The surface this antibody Fv covers is a patch of short strands and neighboring loops on ATP-dependent DNA helicase II from Mycobacterium, shown here as what may be a single domain. Every structure and binding call below comes from prediction, and none has been measured.

Target: MSGAGRFGSARPSPTRSGASRRPLLVLQVGDRVTHDKYGLGRVEEVSGVGESAMSLIDFGSSGRVKLMHNHAPVTKL

Starting Fv: VH: EVQLVQSGAEVKKPGESLKISCKGSGYTFTDYYISWVRQMPGKGLEWMGFIDPDEGGTNYAPSFQGQVTISADKSISTAYLQWSSLKASDTAMYYCARQPGGLDFGEMDSWGQGTLVTVSS VL: DIQMTQSPSSLSASVGDRVTITCRASQSVYKQLAWYQQKPGKAPKLLIYAASNLASGVPSRFSGSGSGTDFTLTISSLQPEDFATYYCQQGAGFTDTFGQGTKVEIK

This is the structural model for those sequences.
């Protein structure tokens, strides 16, 4: 089922797995990141280890989001 | 249509183990986190934690860390909540709910019907 | 953890009344706030996400507003099916948290 983005408040699909043989993205407090939709962000907090590692990232007016490092759709600068 | 179907009610004694399930259908299971929410009799909602069912990463509320285990088997689109040793204070309704991960707001947009767990001697 | 405090804890209202429920966060949650409705014996149902967006299938008499620490759910003309308990939930921190709930009862 799709269509939310055609007829009302758009909700993009959740972060799809971008898994590849490349090393997983590792984020640390203070890292600057970019996202195609949300622009520039800064990692403010990190929690957890391994597959449970996650960050809180501040994208300014776009909001503060949490994401697992394994599914981080951001580019580290 | 999106559905989360939970396992049936449980009546247990203190000290027993328990694993309850939440099966998702009508969507790509690994695209969403699954949260577990406790509601004690007559009380409000308490978020317990979530799992990313694609890779198994978990995040627990502090009061539930070490008290329960959240797991998933993506091959059968099922998440689990499990206790190694139940206490009478674990008597509650337990809901699973789907929430977007990543950069979306993490609202719980679809809920299971709940599993009543009763722990008494 | 970010604490969410709802006000009032309960209220009595008549069909047709305008109902306002508030939710205050202990620190900024930006727009990362959702509202849920729960009827006795039923699972919660999402009403509002991202502070002000109406979830699919939710009647337009429901609206949400606010950002930062202060948020409001409004029911513009209360209907018989709206007597329920309402919860806010923040998603800005590592742990999500719910408000304690607001019970809306028949006057």
């Amino acid at each position: 089922m799709s269509g939310a983005g055609r007829f009302g408040s758009a909700r993009p699909s959740p972060t799809r797995s971008g898994a590849s043989r490349r090393p997983l993205l590792v984020l640390q407090v203070g890292d600057r990141v970019t996202h195609d939709k949300y622009g520039l962000g800064r990692v403010e907090e990190v929690s957890g280890v391994g597959e449970s590692a996650m960050s809180l990232i501040d994208f300014g007016s776009s909001g503060r989001v949490k994401l697992m490092h394994n599914h981080a759709p951001v580019t580290k600068l | 249509e999106v559905q989360l179907v939970q396992s049936g009610a449980e009546v247990k004694k203190p000290g027993e183990s328990l694993k309850i399930s939440c099966k998702g259908s009508g969507y790509t299971f690994t695209d969403y986190y699954i949260s577990w929410v406790r509601q004690m009799p007559g009380k409000g909602l308490e978020w317990m934690g979530f799992i990313d069912p694609d890779e198994g990463g978990t995040n627990y509320a502090p009061s539930f860390q070490g008290q329960v285990t959240i797991s998933a088997d993506k091959s059968i689109s099922t998440a689990y909540l499990q206790w190694s040793s139940l206490k009478a204070s674990d008597t509650a309704m337990y809901y699973c709910a789907r929430q977007p991960g990543g950069l979306d707001f993490g609202e719980m947009d679809s809920w299971g019907q709940g599993t009543l767990v009763t722990v008494s001697s | 953890d970010i604490q969410m405090t709802q006000s009032p804890s309960s209220l009595s209202a008549s069909v047709g009344d305008r109902v306002t429920i508030t939710c205050r966060a202990s620190q900024s949650v930006y727009k990362q706030l959702a509202w849920y409705q729960q009827k006795p014996g039923k699972a919660p149902k999402l009403l509002i996400y991202a502070a002000s967006n109406l979830a699919s299938g939710v009647p337009s008499r429901f609206s949400g507003s606010g950002s930062g620490t202060d948020f409001t759910l409004t029911i513009s003309s209360l209907q018989p099916e709206d007597f329920a308990t309402y919860y806010c939930q923040q998603g800005a921190g590592f742990t999500d948290t719910f408000g304690q709930g607001t019970k809306v009862e028949i006057k």

HC and LC mark the antibody's heavy and light chains, and residues without a prefix belong to the target. Numbering is sequential along each chain. At the start, the HC loops face M54, M68, H71 and the area around H35 and Y38, while the LC loops reach R64, K66 and the strands around V46 and L56. Each candidate is built from the running best and compared with it.

The first candidate is HC Y33->G, in CDR-H1, where the tyrosine rests against M68. The mutation is predicted to be unfavorable for binding. The complex cannot be placed reliably, so there are no new contacts to read. Methionine pairs well with aromatic rings, and glycine probably leaves that surface uncovered.

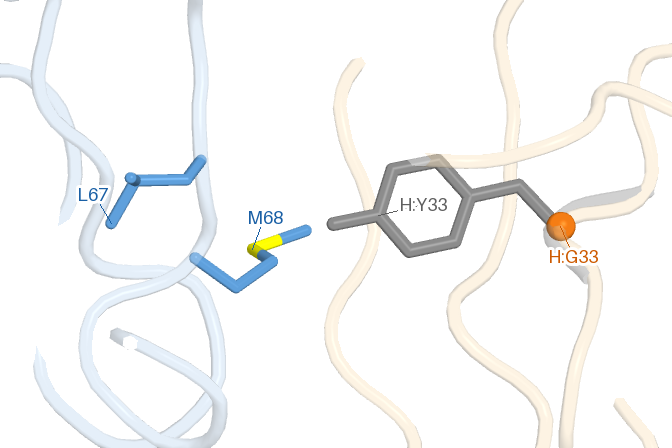
HC Y33->G near L67 and M68, with the old side chain in gray, the new in orange and target residues in blue, as in the other close-ups. These views use one predicted model apiece and draw its polar contacts as dashes; some don't hold up in repeat predictions, and the text doesn't count them.

Next comes HC G57->A/G101->S/D104->E with LC Q32->F. HC G57 grazes E51, S52 and M68, HC G101 has no stable contact, HC D104 brushes R11, and LC Q32 hydrogen bonds to the R64 backbone. As a result of these mutations, predicted affinity is lost. No dependable pose emerges. Phenylalanine cannot make the glutamine's hydrogen bond, but any of the four changes could be responsible.

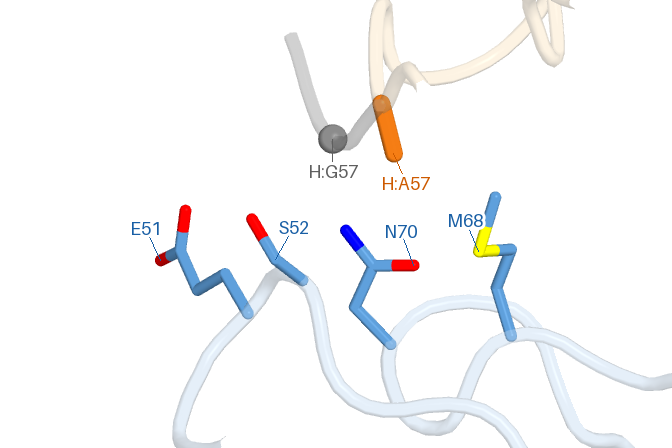
HC G57->A, with E51, S52, M68 and N70.

HC D31->S/E55->G/L103->Y/F105->I spans all three HC loops. HC E55 lies against N70 and H71 and hydrogen bonds to N70, and HC L103 sits among H35, Y38, V65, L67 and P73. The other two have no lasting contact. The prediction: a better binder, and the new running best.

In a shifted pose, HC Y103 lies against H35 and Y38, HC I105 reaches K66, the HC G55 backbone hydrogen bonds to H71, and HC S31 skims S13. Tyrosine plausibly suits its aromatic neighbors, and isoleucine the hydrocarbon stem of the lysine, though the credit belongs to the set.

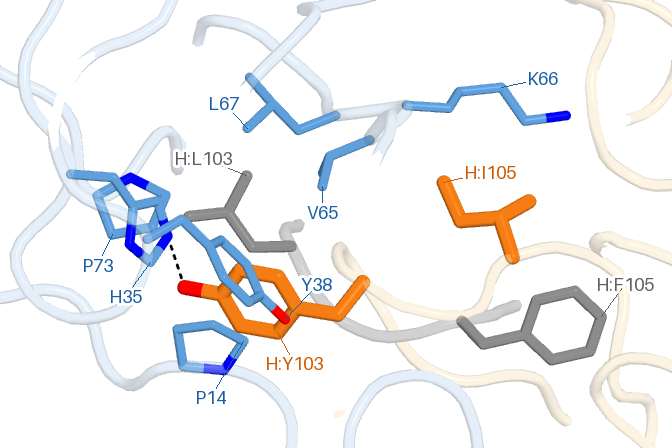
HC L103->Y/F105->I, with P14, H35, Y38, V65, K66, L67 and P73.

In HC S31->T/G57->P/Y103->F with LC F94->Y, two light contacts change, HC S31 at S13 and HC G57 near E51, S52 and M68. So do two substantial ones, HC Y103 against H35 and Y38, and LC F94 against E45, V46, S47, M54, S55 and L56. The combination is predicted to be strongly unfavorable for binding, and its pose is uncertain. Proline could distort CDR-H2, or the added hydroxyl could crowd LC position 94, but these effects cannot be separated.

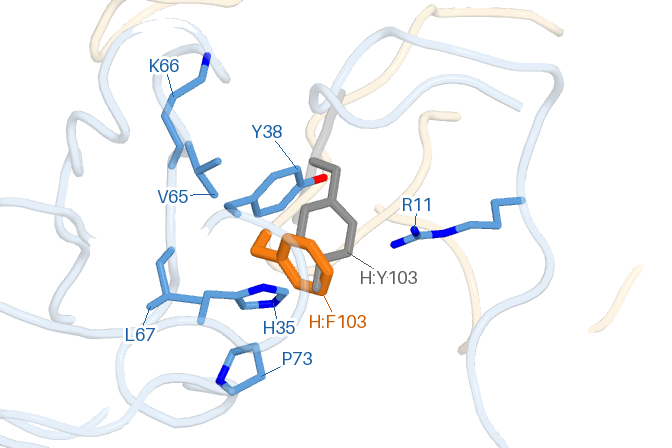
HC Y103->F, with R11, H35, Y38, V65, K66, L67 and P73.

HC P100->Y replaces a CDR-H3 proline that only just reaches A10. With this mutation, modelled affinity is gained, and the candidate becomes the running best. The pose moves, the tyrosine meets G3 and S9 in the target's N-terminal stretch, and HC I105 gains a backbone-to-backbone hydrogen bond with K66. The benefit may come from the ring's reach or from the way CDR-H3 settles in this particular design.

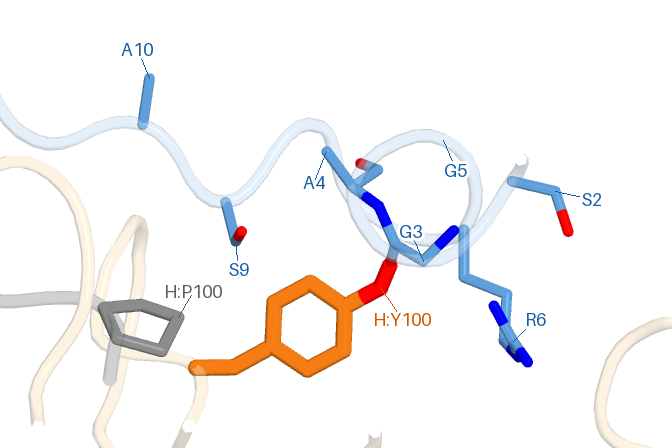
HC P100->Y, with S2, G3, A4, G5, R6, S9 and A10.

HC D104->S shortens a residue that now hydrogen bonds to Y38 and leans on Y38 and V65. The computed result: a much worse binder. Serine only brushes R64 as the pose changes. HC Y103 loses its packing and backbone hydrogen bond with H35, and HC I105 loses its backbone bond with K66. LC Y30 does gain a hydrogen bond to R64, but the aspartate seems to hold the whole tip of CDR-H3 in place.

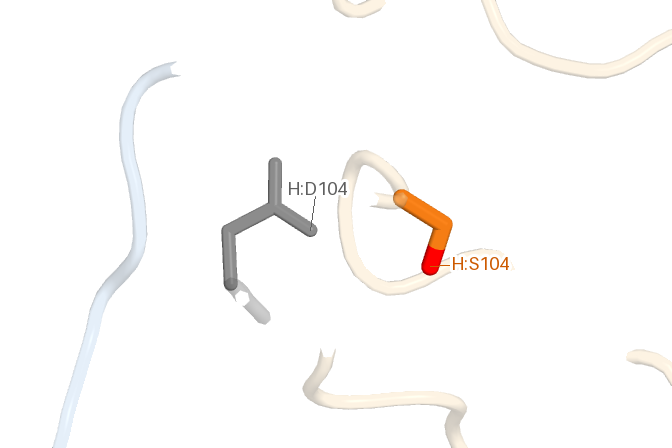
HC D104->S, with no target residue near enough to be drawn.

One position along is HC I105->W. The isoleucine contacts K66 and L67 and pairs its backbone with that of K66. Tryptophan is predicted to be highly unfavorable for binding. It still touches K66, but the backbone bond and the L67 contact go. In the altered pose, HC Y103 gives up K37 and its bond to H35, and HC D104 leaves V65. The indole is probably too bulky to let the loop lie close to the strand.

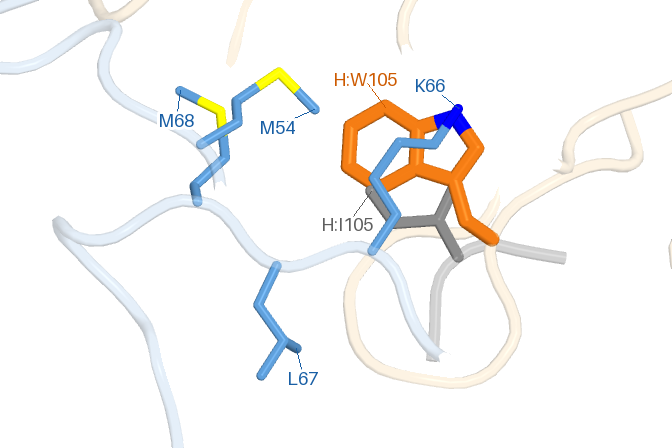
HC I105->W, with M54, K66, L67 and M68.

HC E107->Q removes a charge from a CDR-H3 residue with no consistent target contact. As a result, a great deal of predicted affinity is lost. Glutamine finds no partner either, yet the pose shifts, HC Y33 comes off M68 and HC Y103 comes off H35. Direct contacts do not explain this. The acid may support the loop's shape or attract the arginine-rich N-terminal stretch from a distance.

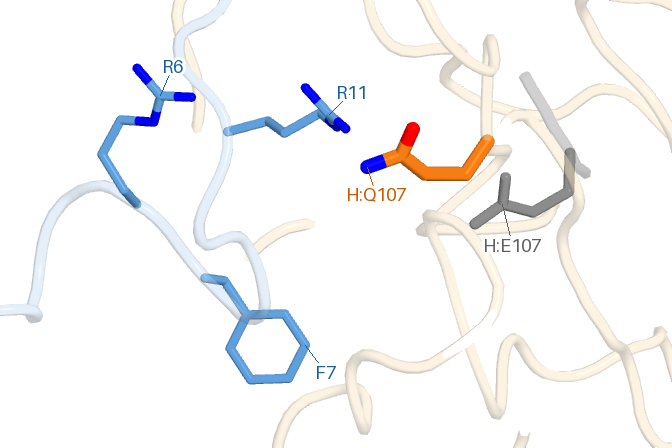
HC E107->Q, with R6, F7 and R11.

LC F94->L changes the CDR-L3 ring that spans E45, V46, S47, M54, S55 and L56. The prediction: a far worse binder, with no trustworthy placement on the target. Leucine is still hydrophobic, so the site likely needs the broad, flat shape of phenylalanine across these two strands. Tyrosine also appeared here in a losing candidate, though alongside other mutations.

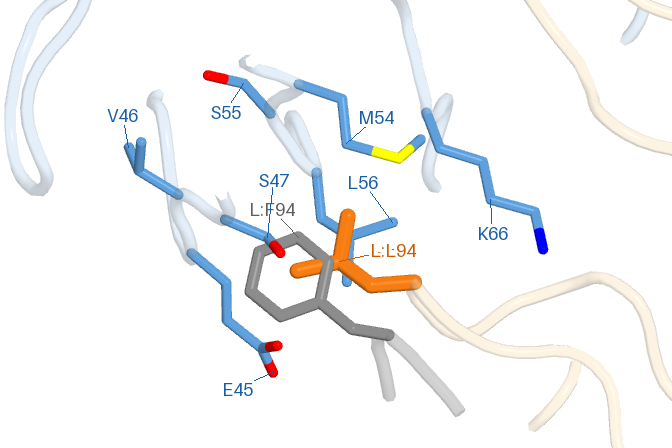
LC F94->L, with E45, V46, S47, M54, S55, L56 and K66.

HC T30->Q/G57->R with LC Q32->W/A55->W enlarges four residues. The HC T30 backbone hydrogen bonds to R11, HC G57 grazes E51, S52 and M68, LC Q32 bonds to the R64 backbone, and LC A55 has no regular partner. The set is modelled as very unfavorable for binding.

HC R57 forms a salt bridge with E51 and LC W32 keeps the R64 bond, while HC Q30 and LC W55 skim R16 and R11, respectively. The shifted pose also adds contacts with P14 and R16. However, CDR-H2 loses the hydrogen bonds from HC D54 to H71 and from HC T58 to S52. Those losses may outweigh the new salt bridge, though no single mutation can be blamed.

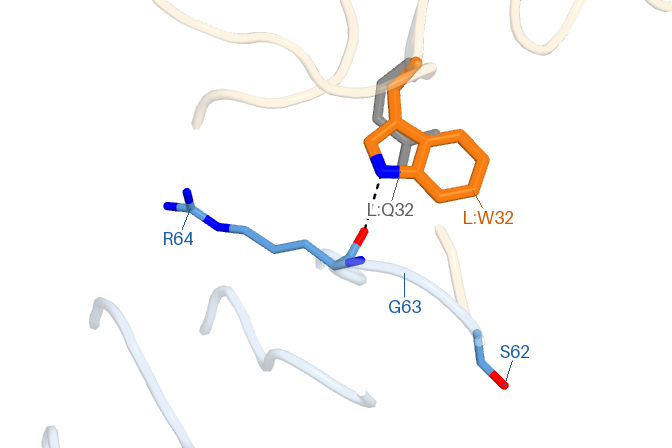
LC Q32->W, with S62, G63 and R64.

HC D52->E lengthens a CDR-H2 acid that currently forms a salt bridge with R11. Predicted affinity is neither appreciably gained nor lost, so the running best stands. The pose adjusts, and glutamate contacts M68 and H71 and hydrogen bonds to N70 and H71. It also comes near the like charge of E51, while the bonds from HC D54 to H71 and from LC Q32 to R64 disappear. The gains and costs appear to cancel.

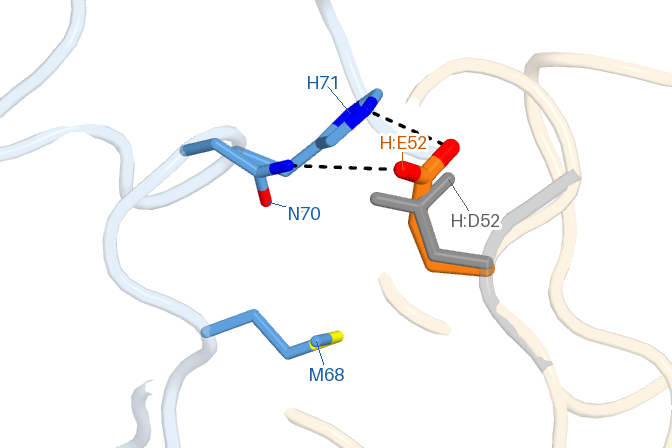
HC D52->E, with M68, N70 and H71.

LC G91->I adds a branched side chain in CDR-L3, where the glycine backbone hydrogen bonds to K66. The computed outcome: a better binder, which takes over as the running best. Isoleucine itself hardly reaches K66. The gains come elsewhere as the pose moves, with HC Y32 meeting P14, HC D54 meeting A19 and HC D52 bonding to N70. The effect is probably indirect, perhaps a change in how the loops sit against each other.

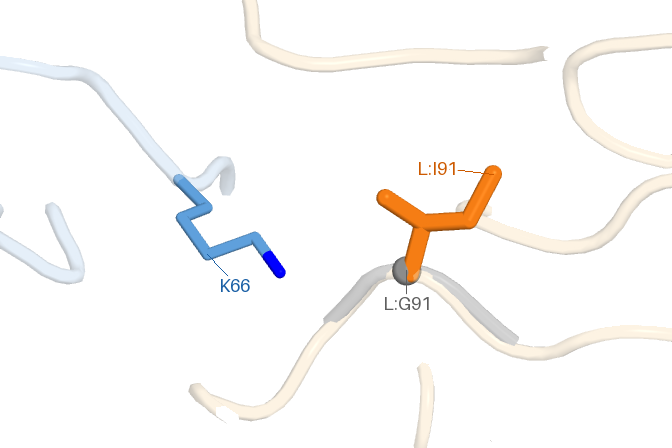
LC G91->I, with K66.

The next candidate is HC S31->L with LC Y30->H/S56->R/D96->K. The HC S31 backbone bonds to R16, LC Y30 lies along R64 and hydrogen bonds to it, LC S56 contacts S9 and A10, and LC D96 forms a salt bridge with K66. Together the mutations are predicted to be severely unfavorable for binding, and the pose is unresolved. Placing a lysine opposite K66 is the obvious suspect, and an arginine near the basic N-terminal stretch may add repulsion, but neither is tested alone.

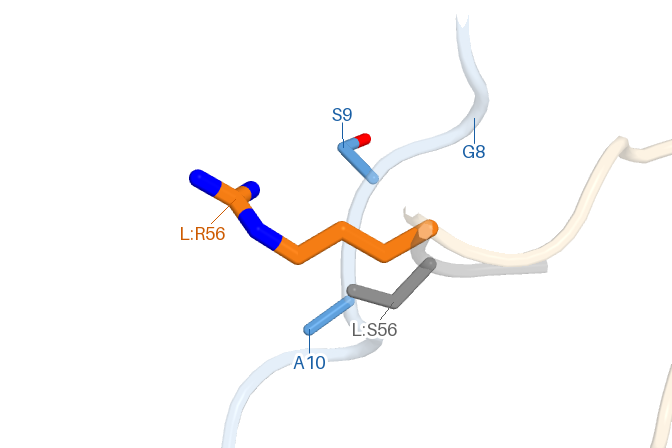
LC S56->R, with G8, S9 and A10.

HC Y100->P restores the original proline, at a point where the tyrosine rests on R11 and P14. Modelled affinity is essentially neither gained nor lost, and tyrosine stays in the running best. The pose shifts and proline meets R16. HC S31 picks up G18 and hydrogen bonds with A19, while HC Y32 loses S13 and P14 and HC D54 loses A19. Tyrosine's earlier advantage seems to depend on context, since this probably flexible stretch of the target now finds another arrangement.

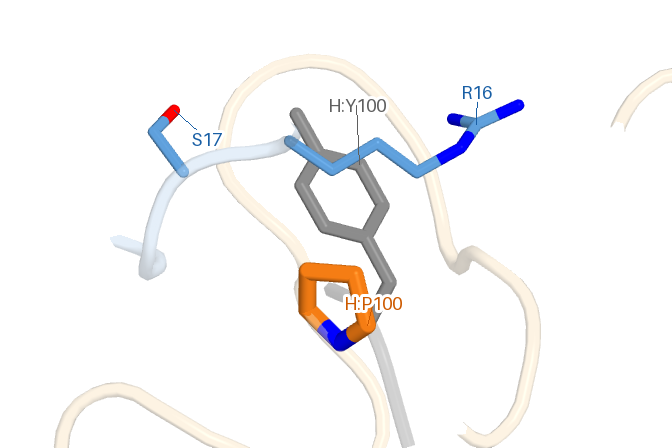
HC Y100->P, with R16 and S17.

HC D54->E extends a CDR-H2 residue that contacts A19 and H71 and hydrogen bonds to both the side chain and backbone of S20. The prediction: no real change in binding, so the aspartate is kept. Glutamate retains only the H71 contact, while LC L54 gains a backbone bond with S9. The S20 bonds may be worth little, or the new bond may offset their loss.

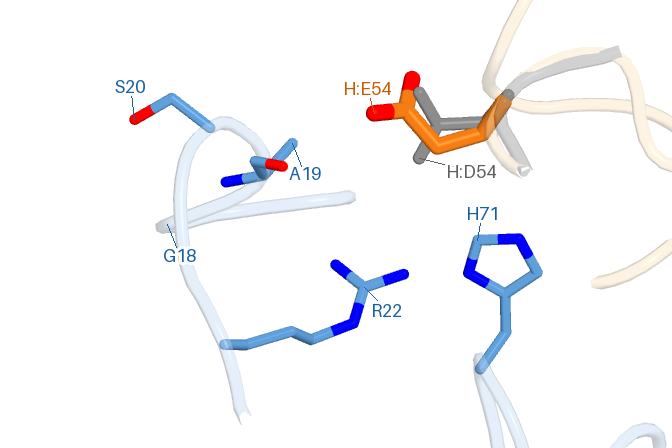
HC D54->E, with G18, A19, S20, R22 and H71.

HC Y100->I puts a branched aliphatic residue in place of the ring that lies on R11 and P14. It is predicted to be strongly unfavorable for binding. Isoleucine makes no lasting contact, the pose moves, and HC Y32 and HC D54 lose the same partners as they do with proline. This time no replacement contacts appear, which may explain why proline is tolerated and isoleucine is not.

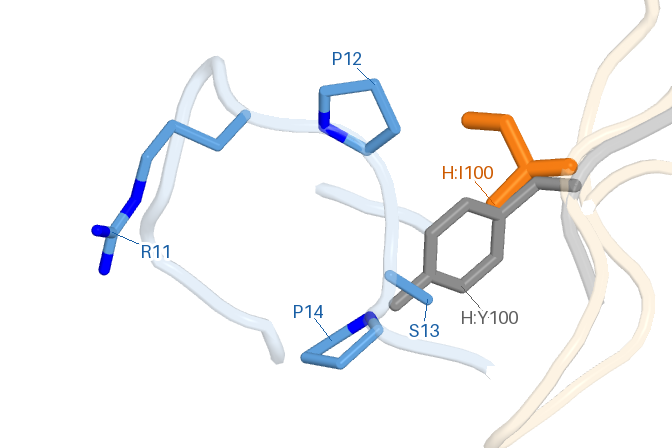
HC Y100->I, with R11, P12, S13 and P14.

The best design overall carries HC D31->S/E55->G/P100->Y/L103->Y/F105->I and LC G91->I. It is predicted to bind far better than the starting Fv, with moderate confidence in the modelled interface.

Final Fv: VH: EVQLVQSGAEVKKPGESLKISCKGSGYTFTSYYISWVRQMPGKGLEWMGFIDPDGGGTNYAPSFQGQVTISADKSISTAYLQWSSLKASDTAMYYCARQYGGYDIGEMDSWGQGTLVTVSS VL: DIQMTQSPSSLSASVGDRVTITCRASQSVYKQLAWYQQKPGKAPKLLIYAASNLASGVPSRFSGSGSGTDFTLTISSLQPEDFATYYCQQIAGFTDTFGQGTKVEIK

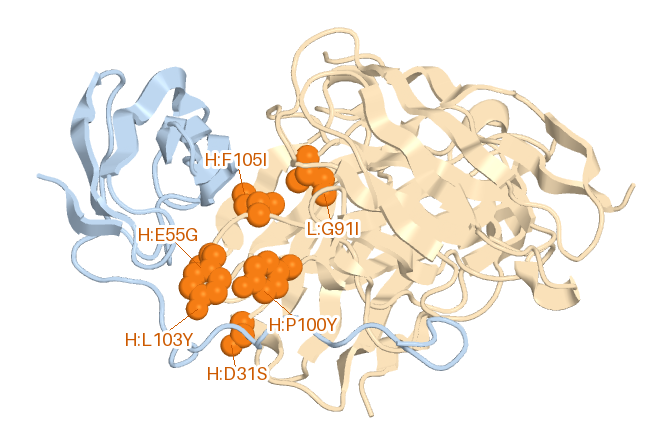
The final complex, with the target in pale blue, the binder in pale orange and the side chains that differ from the start as orange spheres.

Against this target, the predictions favor aromatic cover on the strands: phenylalanine at LC 94 across V46, M54 and L56, tyrosine at HC 33 on M68, and the unvaried HC F50 beside it. At the tip of CDR-H3 they favor aspartate at HC 104 bonding to Y38, and isoleucine at HC 105, compact enough for its backbone to pair with K66. Tyrosine at HC 103 covers H35, K37 and Y38, although its contribution is never isolated.

Acids suit the basic residues. In the final model, HC D104 and HC E107 both form salt bridges with R11, and LC D96 pairs with K66. Isoleucine at LC 91 seems to help indirectly. There is more freedom at HC 52 and HC 54, which accept either acid, and at HC 100, which takes tyrosine or proline in the final background. The LC CDR-L2 and nearby framework also touch R6 through A10, but contacts with the N-terminal stretch change from pose to pose and deserve less trust.

The predictions argue against removing the rings at HC 33 and LC 94, neutralizing HC 104 or HC 107, putting tryptophan at HC 105 or putting isoleucine at HC 100. More tentatively, they also argue against adding positive charge opposite K66.